User: A tyrosine lies between a lysine and an isoleucine on a strand of this target, a head decoration protein from unclassified Ounavirinae. How does the minibinder meet it?

Target sequence: MGSLTLATRNSILDGLKLKTIKLHSGNPTDAGTALAVAGAQADFAVSAAANGAVQSTGSVEITVTVTGSNVTVSHYSLWDDNATTPKCLATGELAAARVYASTGKYIVNTLTVDLNK

Starting binder: GKITIDEYVINAPQVEISEEDRKKVERVFEEALKKKYGREYRVLKLEAFKESENVFAYLAEVEDENGEKLPVPLEFNANPKESSGLKNLSVR

Predicted structure:
């Protein structure tokens, strides 16, 4: 991204159409589908891109449901708003693996996607 | 690019709280929100999670006088038996 202009970086970010975060118990792989924790997802909105970044406009509450064995969340995937075939836009590791022994919450206070640098 | 997530994790068990304690916590949320945003807010839903013997996490859904909700759940940690000792309200 070193050669992309600011206007171009903002345009790319707005074009992602970010909509959904999903939590995973391990590496989702490039397709974003592996090891998804059932039901551990939520929709969110982002602001219009500015200064080479987009940011969620509010916090996102994800319920991590535990019905038996402990549930671990360690990774995330981000998805676009395609109503028929949502596309995985990104995957990554959470700051730490979190283990849930009972139904609890994973709250995303802020999510930022930054194309600077 | 870089993706950054600022998280808050509640992996403590959800618990029931007394109606008395619920009202105390609701007043804290409503007073803090009025101070911060200058509007009357009403707590629609309150969930409590017991983090330790004397520490609870609370999540609230709220709406203002026009029925508009805040875009984020609200959180604070406190001992509900000491409403005047409630220390930290995070409004995110």
């Amino acid at each position: 991204m070193g050669s992309l202009t600011l206007a171009t970086r903002n345009s790319i970010l707005d074009g992602l159409k970010l909509k959904t975060i999903k939590l995973h118990s391990g590496n989702p792989t490039d397709a974003g589908t592996a090891l998804a924790v059932a039901g551990a997802q939520a929709d969110f909105a982002v602001s219009a891109a500015a200064n080479g970044a987009v940011q969620s406009t509010g916090s996102v509450e994800i319920t991590v449901t535990v019905t038996g064995s402990n549930v671990t969340v360690s990774h995330y995937s981000l998805w676009d708003d395609n109503a028929t075939t949502p596309k995985c836009l990104a995957t990554g590791e959470l700051a730490a693996a979190r283990v849930y022994a009972s139904t609890g919450k994973y709250i995303v206070n802020t999510l930022t996607v930054d194309l600077n640098k | 690019g870089k993706i950054t997530i600022d998280e808050y994790v509640i992996n403590a068990p959800q618990v029931e709280i007394s109606e008395e304690d619920r009202k105390k916590v609701e007043r804290v949320f409503e007073e803090a929100l009025k101070k911060k945003y200058g509007r009357e807010y009403r707590v629609l839903k309150l969930e409590a999670f017991k983090e330790s013997e004397n520490v609870f996490a609370y999540l609230a859904e709220v709406e203002d006088e026009n029925g508009e909700k805040l875009p984020v759940p609200l959180e604070f940690n406190a001992n509900p038996k000491e409403s005047s000792g409630l220390k930290n309200l995070s409004v995110r």

Model: Everything described here, structures and outcomes alike, is a model's prediction, untested by experiment. That tyrosine is the target's Y106. The binder's first strand runs alongside it, pairing backbone to backbone with the target between K105 and D114. Each candidate makes a few swaps in the binder and is compared with the running best.

User: What does T4M/E7Q do?

Model: The modelled interface is about as good as before, so the start remains the running best. On the binder's first strand, M4 keeps its backbone hydrogen bond to the target's T112 and adds side-chain contact. Q7 still rests against the target's Y106, but loses the hydrogen bond to it and the salt bridge to R98. These changes may offset each other.

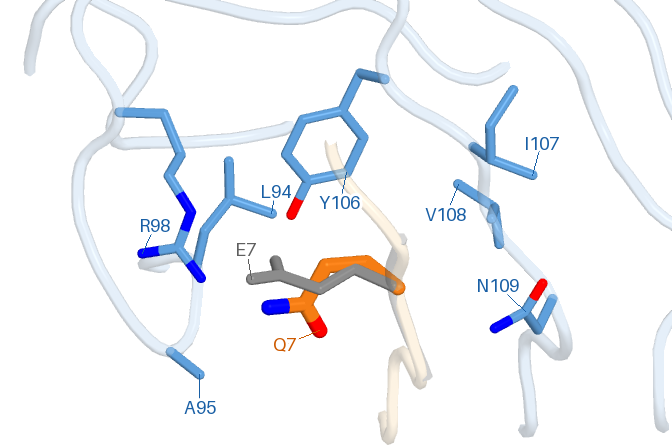
E7Q near the target's R98 and Y106, with the old side chain gray, the new one orange and target residues blue. Only one of the repeated predictions is pictured each time, with dashes for its possible hydrogen bonds; the text goes by what most predictions agree on, which may be fewer bonds.

User: And A48G/L70A/F76I?

Model: That is a predicted gain, and it becomes the running best. These residues, on the binder's second and fourth strands, shrink without touching the target steadily before or after. Elsewhere, binder I10 gains contact with target K105 and binder L59 with target E61, while binder R92 leaves target N109. The sheet may settle differently, but no single swap can be credited.

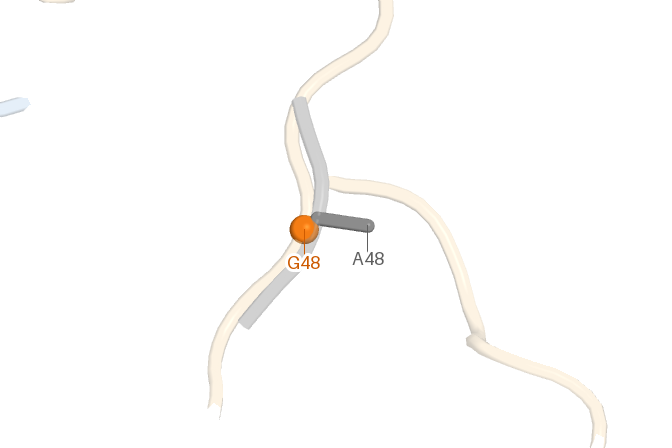
A48G, with no target residue near enough to draw.

User: How about Y8Q/I10Y/E47N?

Model: It is expected to make little difference and is not kept. Q8 and Y10 preserve the first strand's backbone pairing, and Y10 reaches the target's I107 as well as K105. On the second strand, N47 gives up a salt bridge to target K105 but also removes a negative charge near target E61, possibly an even trade.

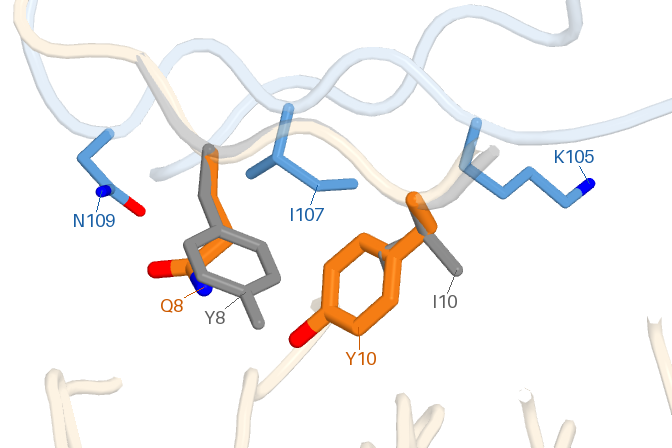
I10Y and Y8Q beside the target's K105, I107 and N109.

User: What about Y8F/K69T?

Model: The modelled interface improves, giving a new running best. F8 lacks tyrosine's hydroxyl but keeps the backbone bond and packing with the target's I107. Position 69, on the fourth strand, makes no steady contact either way. Nearby, binder P71 gains a backbone hydrogen bond to target S59 and contact with target E61, which may account for the improvement.

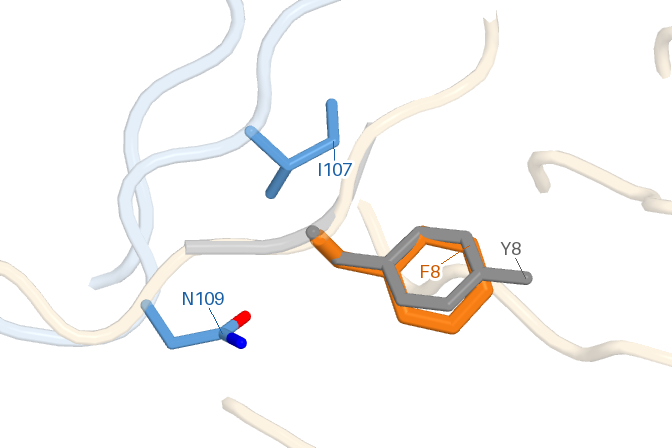
Y8F beside the target's I107 and N109.

User: And D6E/F8Y/S90T?

Model: This candidate is predicted to bind more weakly and is dropped. The longer E6 keeps its backbone bonds but shifts its packing from the target's N109 to T110, and binder E7 loses its hydrogen bond to target Y106. Y8 contacts the target as F8 does, and T90, on the fifth strand, stays clear. A disturbed fit around positions 6 and 7 is one possible cause.

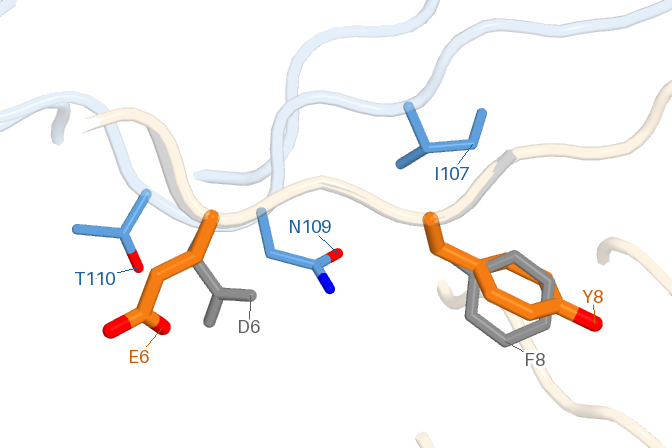
D6E and F8Y with the target's I107, N109 and T110.

User: What happens with I10D/E47D/L59Y?

Model: A large predicted loss rules it out. No reliable bound arrangement emerges, so only the old contacts offer clues. Binder I10 lies against the target's K105, and L59, on the third strand, against E61, K105 and I107. Aspartate offers lysine an opposite charge but little surface for its hydrocarbon stem, and tyrosine may be too bulky at 59.

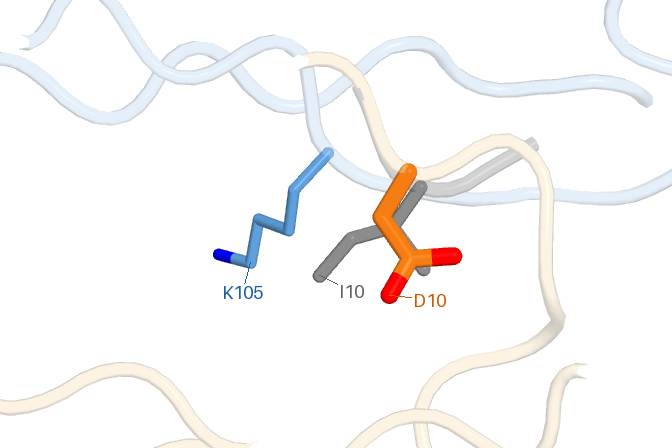
I10D beside the target's K105.

User: And K2R/D6E/N11R?

Model: The modelled interface deteriorates sharply, so the running best stands. The binder's placement becomes uncertain. In the running best, K2 and D6 pair with the target's backbone, and N11, in the loop after that strand, hydrogen-bonds to the backbone of target V99 and touches Y100. A long arginine may be unable to mimic that short polar link.

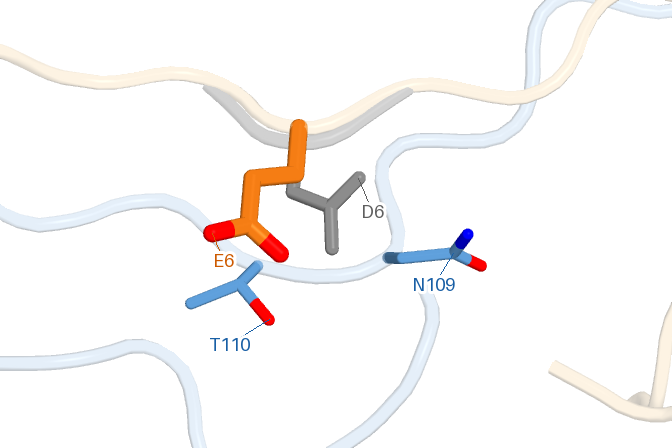
D6E beside the target's N109 and T110.

User: How does V9P/K45S/D64S fare?

Model: It is predicted to bind more tightly and takes over as the running best. P9 sits against the target's R98 and Y106, as valine did. Position 9 makes no backbone bond to the target, which may be why proline, lacking an amide hydrogen, fits. Positions 45 and 64, on the second and third strands, stay out of contact, and binder F8 loses its packing on target I107. The contacts don't explain the gain.

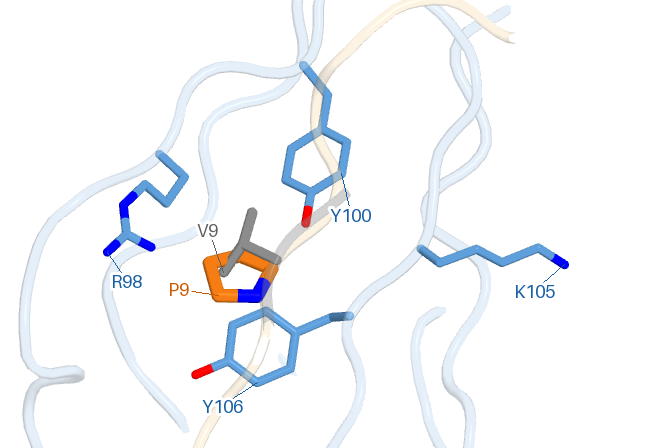
V9P among the target's R98, Y100, K105 and Y106.

User: What about K24R/E47D/V91I?

Model: These conservative swaps are expected to hurt badly and are discarded. Position 24, in the helix, and 91, on the fifth strand, have no steady target contact. The shorter D47 no longer sits close to the target's like-charged E61, which ought to be favorable, so the cause is unclear.

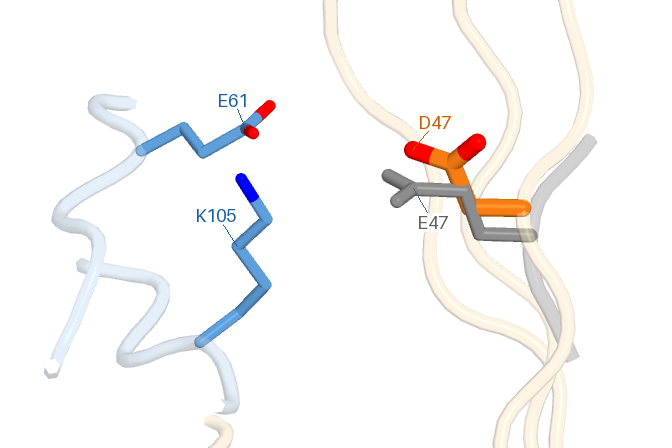
E47D near the target's E61 and K105.

User: And E68K/K87R?

Model: The modelled interaction gets much weaker, and neither swap is kept. Neither position, on the fourth and fifth strands, touches the target steadily. Binder P71 loses its packing on target S59, while binder F8 regains I107. Reversing the charge at 68 might unsettle the strand carrying P71.

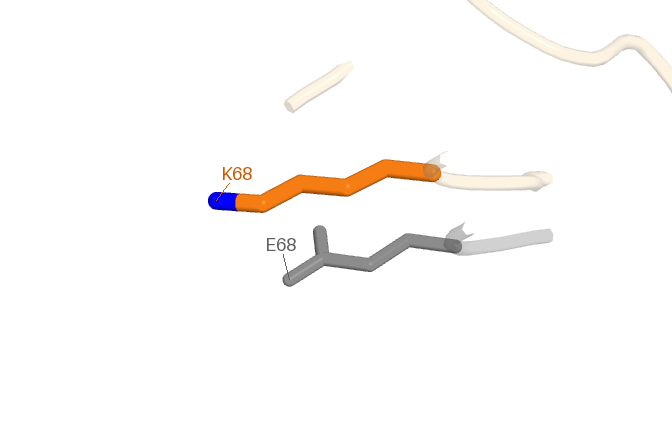
E68K, with no target residue within drawing range.

User: What does L74M/K87R give?

Model: A predicted gain makes this the running best. Position 74, on the fourth strand, and position 87 remain out of contact, so the interface offers no direct explanation. Since R87 is tolerated here, E68K looks the likelier cause of the previous loss.

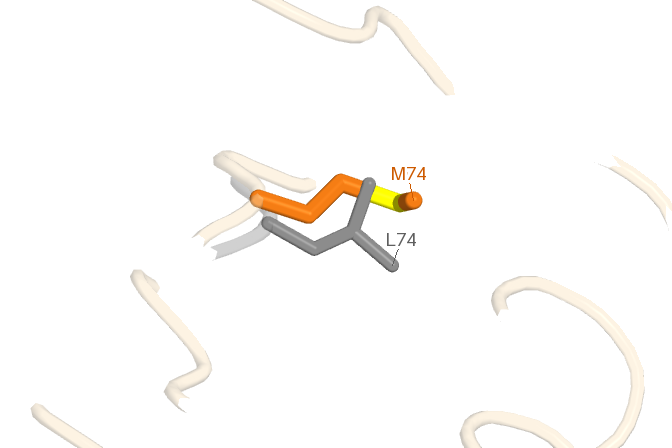
L74M, with no target residue close enough to show.

User: How about E61K/E75R/N79K?

Model: The modelled interaction gets stronger, and these swaps join the running best. This E61 is the binder's own, on its third strand, and the other two lie on the fourth. None contacts the target steadily before or after. The binder becomes more positive, which could act on its own fold or through longer-range electrostatics.

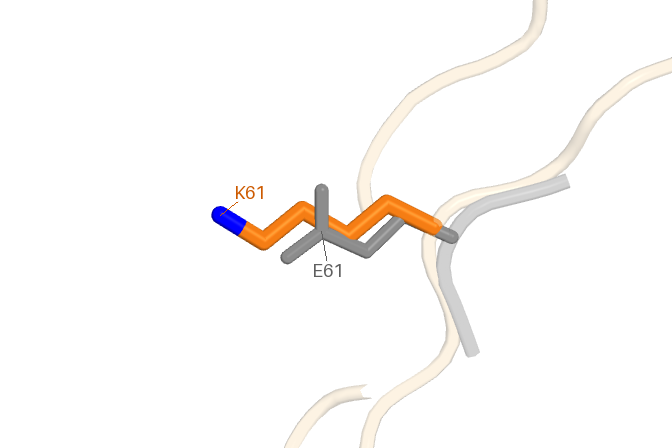
The binder's E61K, with no target residue nearby to draw.

User: And T4Q/I10A?

Model: It is predicted to bind far more weakly and is set aside. No dependable complex is modelled. Binder T4 and I10 pair with the backbone of target T112 and K105. Both swaps remove beta-branched side chains, which favor strands, but M4 and Y10 were tolerated without that branching. Alanine's lack of surface to cover K105 is a more plausible concern.

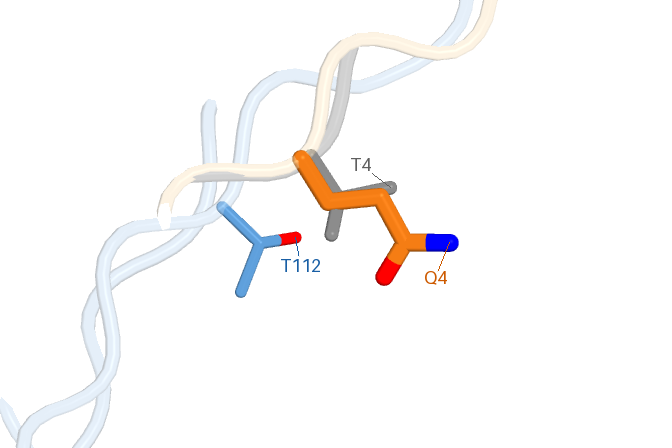
T4Q beside the target's T112.

User: What about K2R/I5L/P9H?

Model: The predicted loss is large, so nothing carries forward. R2 keeps the backbone bond to the target's D114, and H9 still meets R98 and Y106. L5 retains the hydrophobic contacts with target Y76, V108 and L111 and adds I21. The contacts don't account for this result, and touching more of the target is evidently no guarantee.

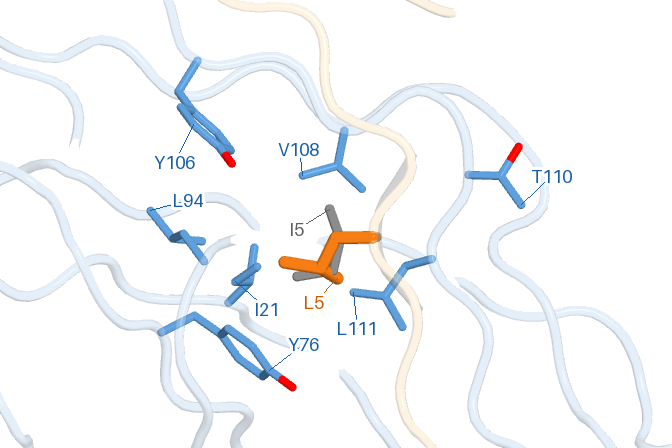
I5L among the target's I21, Y76, V108 and L111.

User: And K2R/T4S/P71R?

Model: The modelled interface deteriorates, leaving the running best in place. R2 and S4 keep their backbone bonds. R71 forms a salt bridge with the target's E61, but gives up proline's backbone bond and packing with S59 and brings positive charge near K105. Binder L59 also loses contact with target E61. The new bridge may not repay those costs.

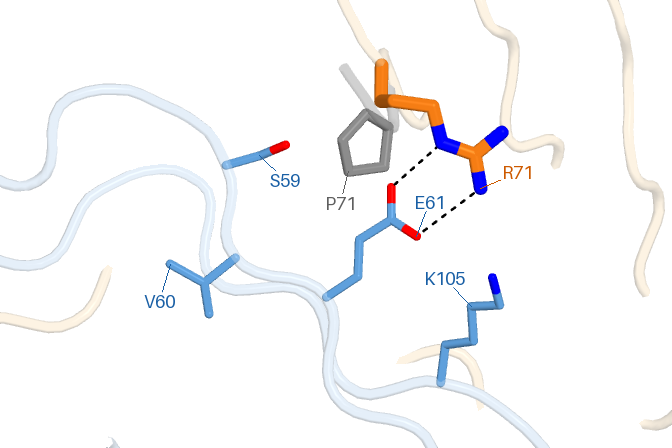
P71R near the target's S59, V60, E61 and K105.

User: How does T4L/P9D/P13W do?

Model: It is expected to hurt severely and is not adopted. The model finds no convincing way to dock it. Binder T4 pairs with target T112, P9 lies against R98 and Y106, and P13, in a loop, only grazes S102. Aspartate could attract R98 but may suit the aromatic Y106 poorly, and the other swaps may contribute.

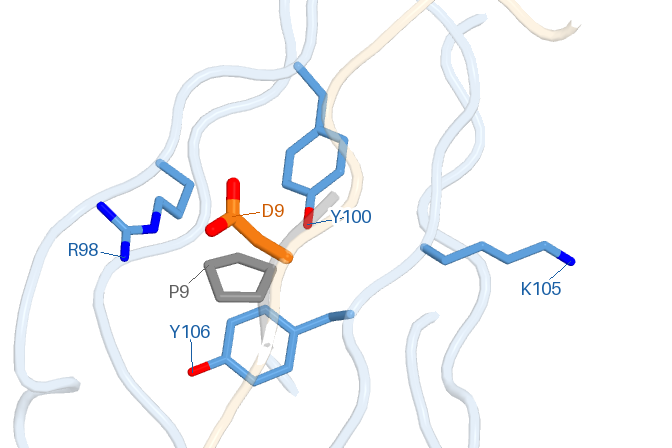
P9D with the target's R98, Y100, K105 and Y106.

User: And K2Q/I10A/N11G?

Model: The modelled interaction weakens greatly, and the candidate is dropped. Its bound position is unresolved. The swaps alter both ends of the paired segment, with binder K2 at target D114 and I10 and N11 at K105, V99 and Y100. Alanine and glycine strip away side chains there, and glycine adds flexibility, which could loosen that end.

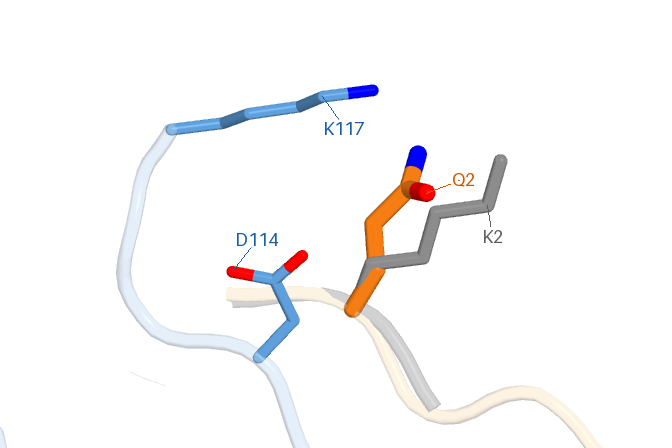
K2Q near the target's D114 and K117.

User: What about K2Q/I3Y/F8L?

Model: A large loss is predicted, so the running best is unchanged. There is no trustworthy complex to inspect. Binder K2 and F8 contribute backbone bonds, whereas I3 nestles against the target's Y76, L78 and V113. A larger, more polar tyrosine may not fit that patch, though it is never tried alone.

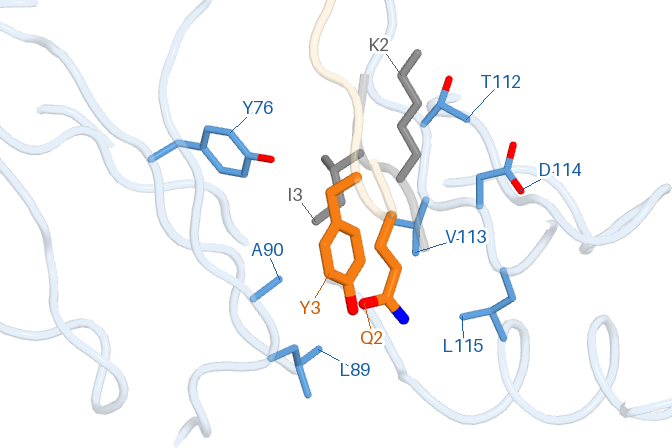
I3Y and K2Q near the target's Y76, V113 and D114.

User: Which design is best overall?

Model: The one combining A48G/L70A/F76I, Y8F/K69T, V9P/K45S/D64S, L74M/K87R and E61K/E75R/N79K. It is predicted to bind far more tightly than the start, with a confidently modelled interface.

Final binder: GKITIDEFPINAPQVEISEEDRKKVERVFEEALKKKYGREYRVLSLEGFKESENVFAYLAKVESENGETAPVPMRINAKPKESSGLRNLSVR

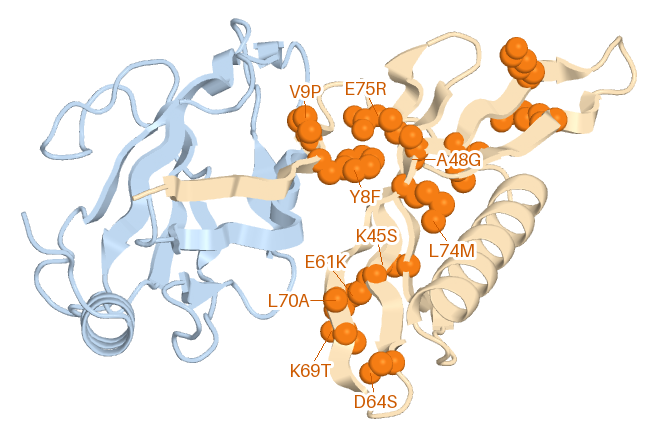
The final complex, with the target pale blue, the binder pale orange and side chains that differ from the start as orange spheres.

User: So what does this target want from a binder?

Model: The predictions favor a strand whose positions 2, 4, 6, 8 and 10 pair with the target's backbone from D114 to K105. Binder I3 and I5 supply aliphatic side chains for the patch of target Y76, L78, V108, L111 and V113. Binder E7 provides an acid for target R98 and Y106, though glutamine is tolerated alongside M4. Compact, nonpolar valine or proline suits position 9, and N11 offers a short polar link to target V99.

The target's K105 is best covered by sizeable hydrophobic side chains, here binder I10, F49 and L59, while binder P71 meets target S59 and E61. Most retained swaps lie outside the interface, so the supporting sheet appears to matter too.

The predictions disfavor candidates with alanine or aspartate at binder position 10, replacements for K2, I3, I5 or N11, and D6E, P9H, P9D, E47D, E68K or P71R. Each comes with other swaps, so these are cautions rather than isolated effects.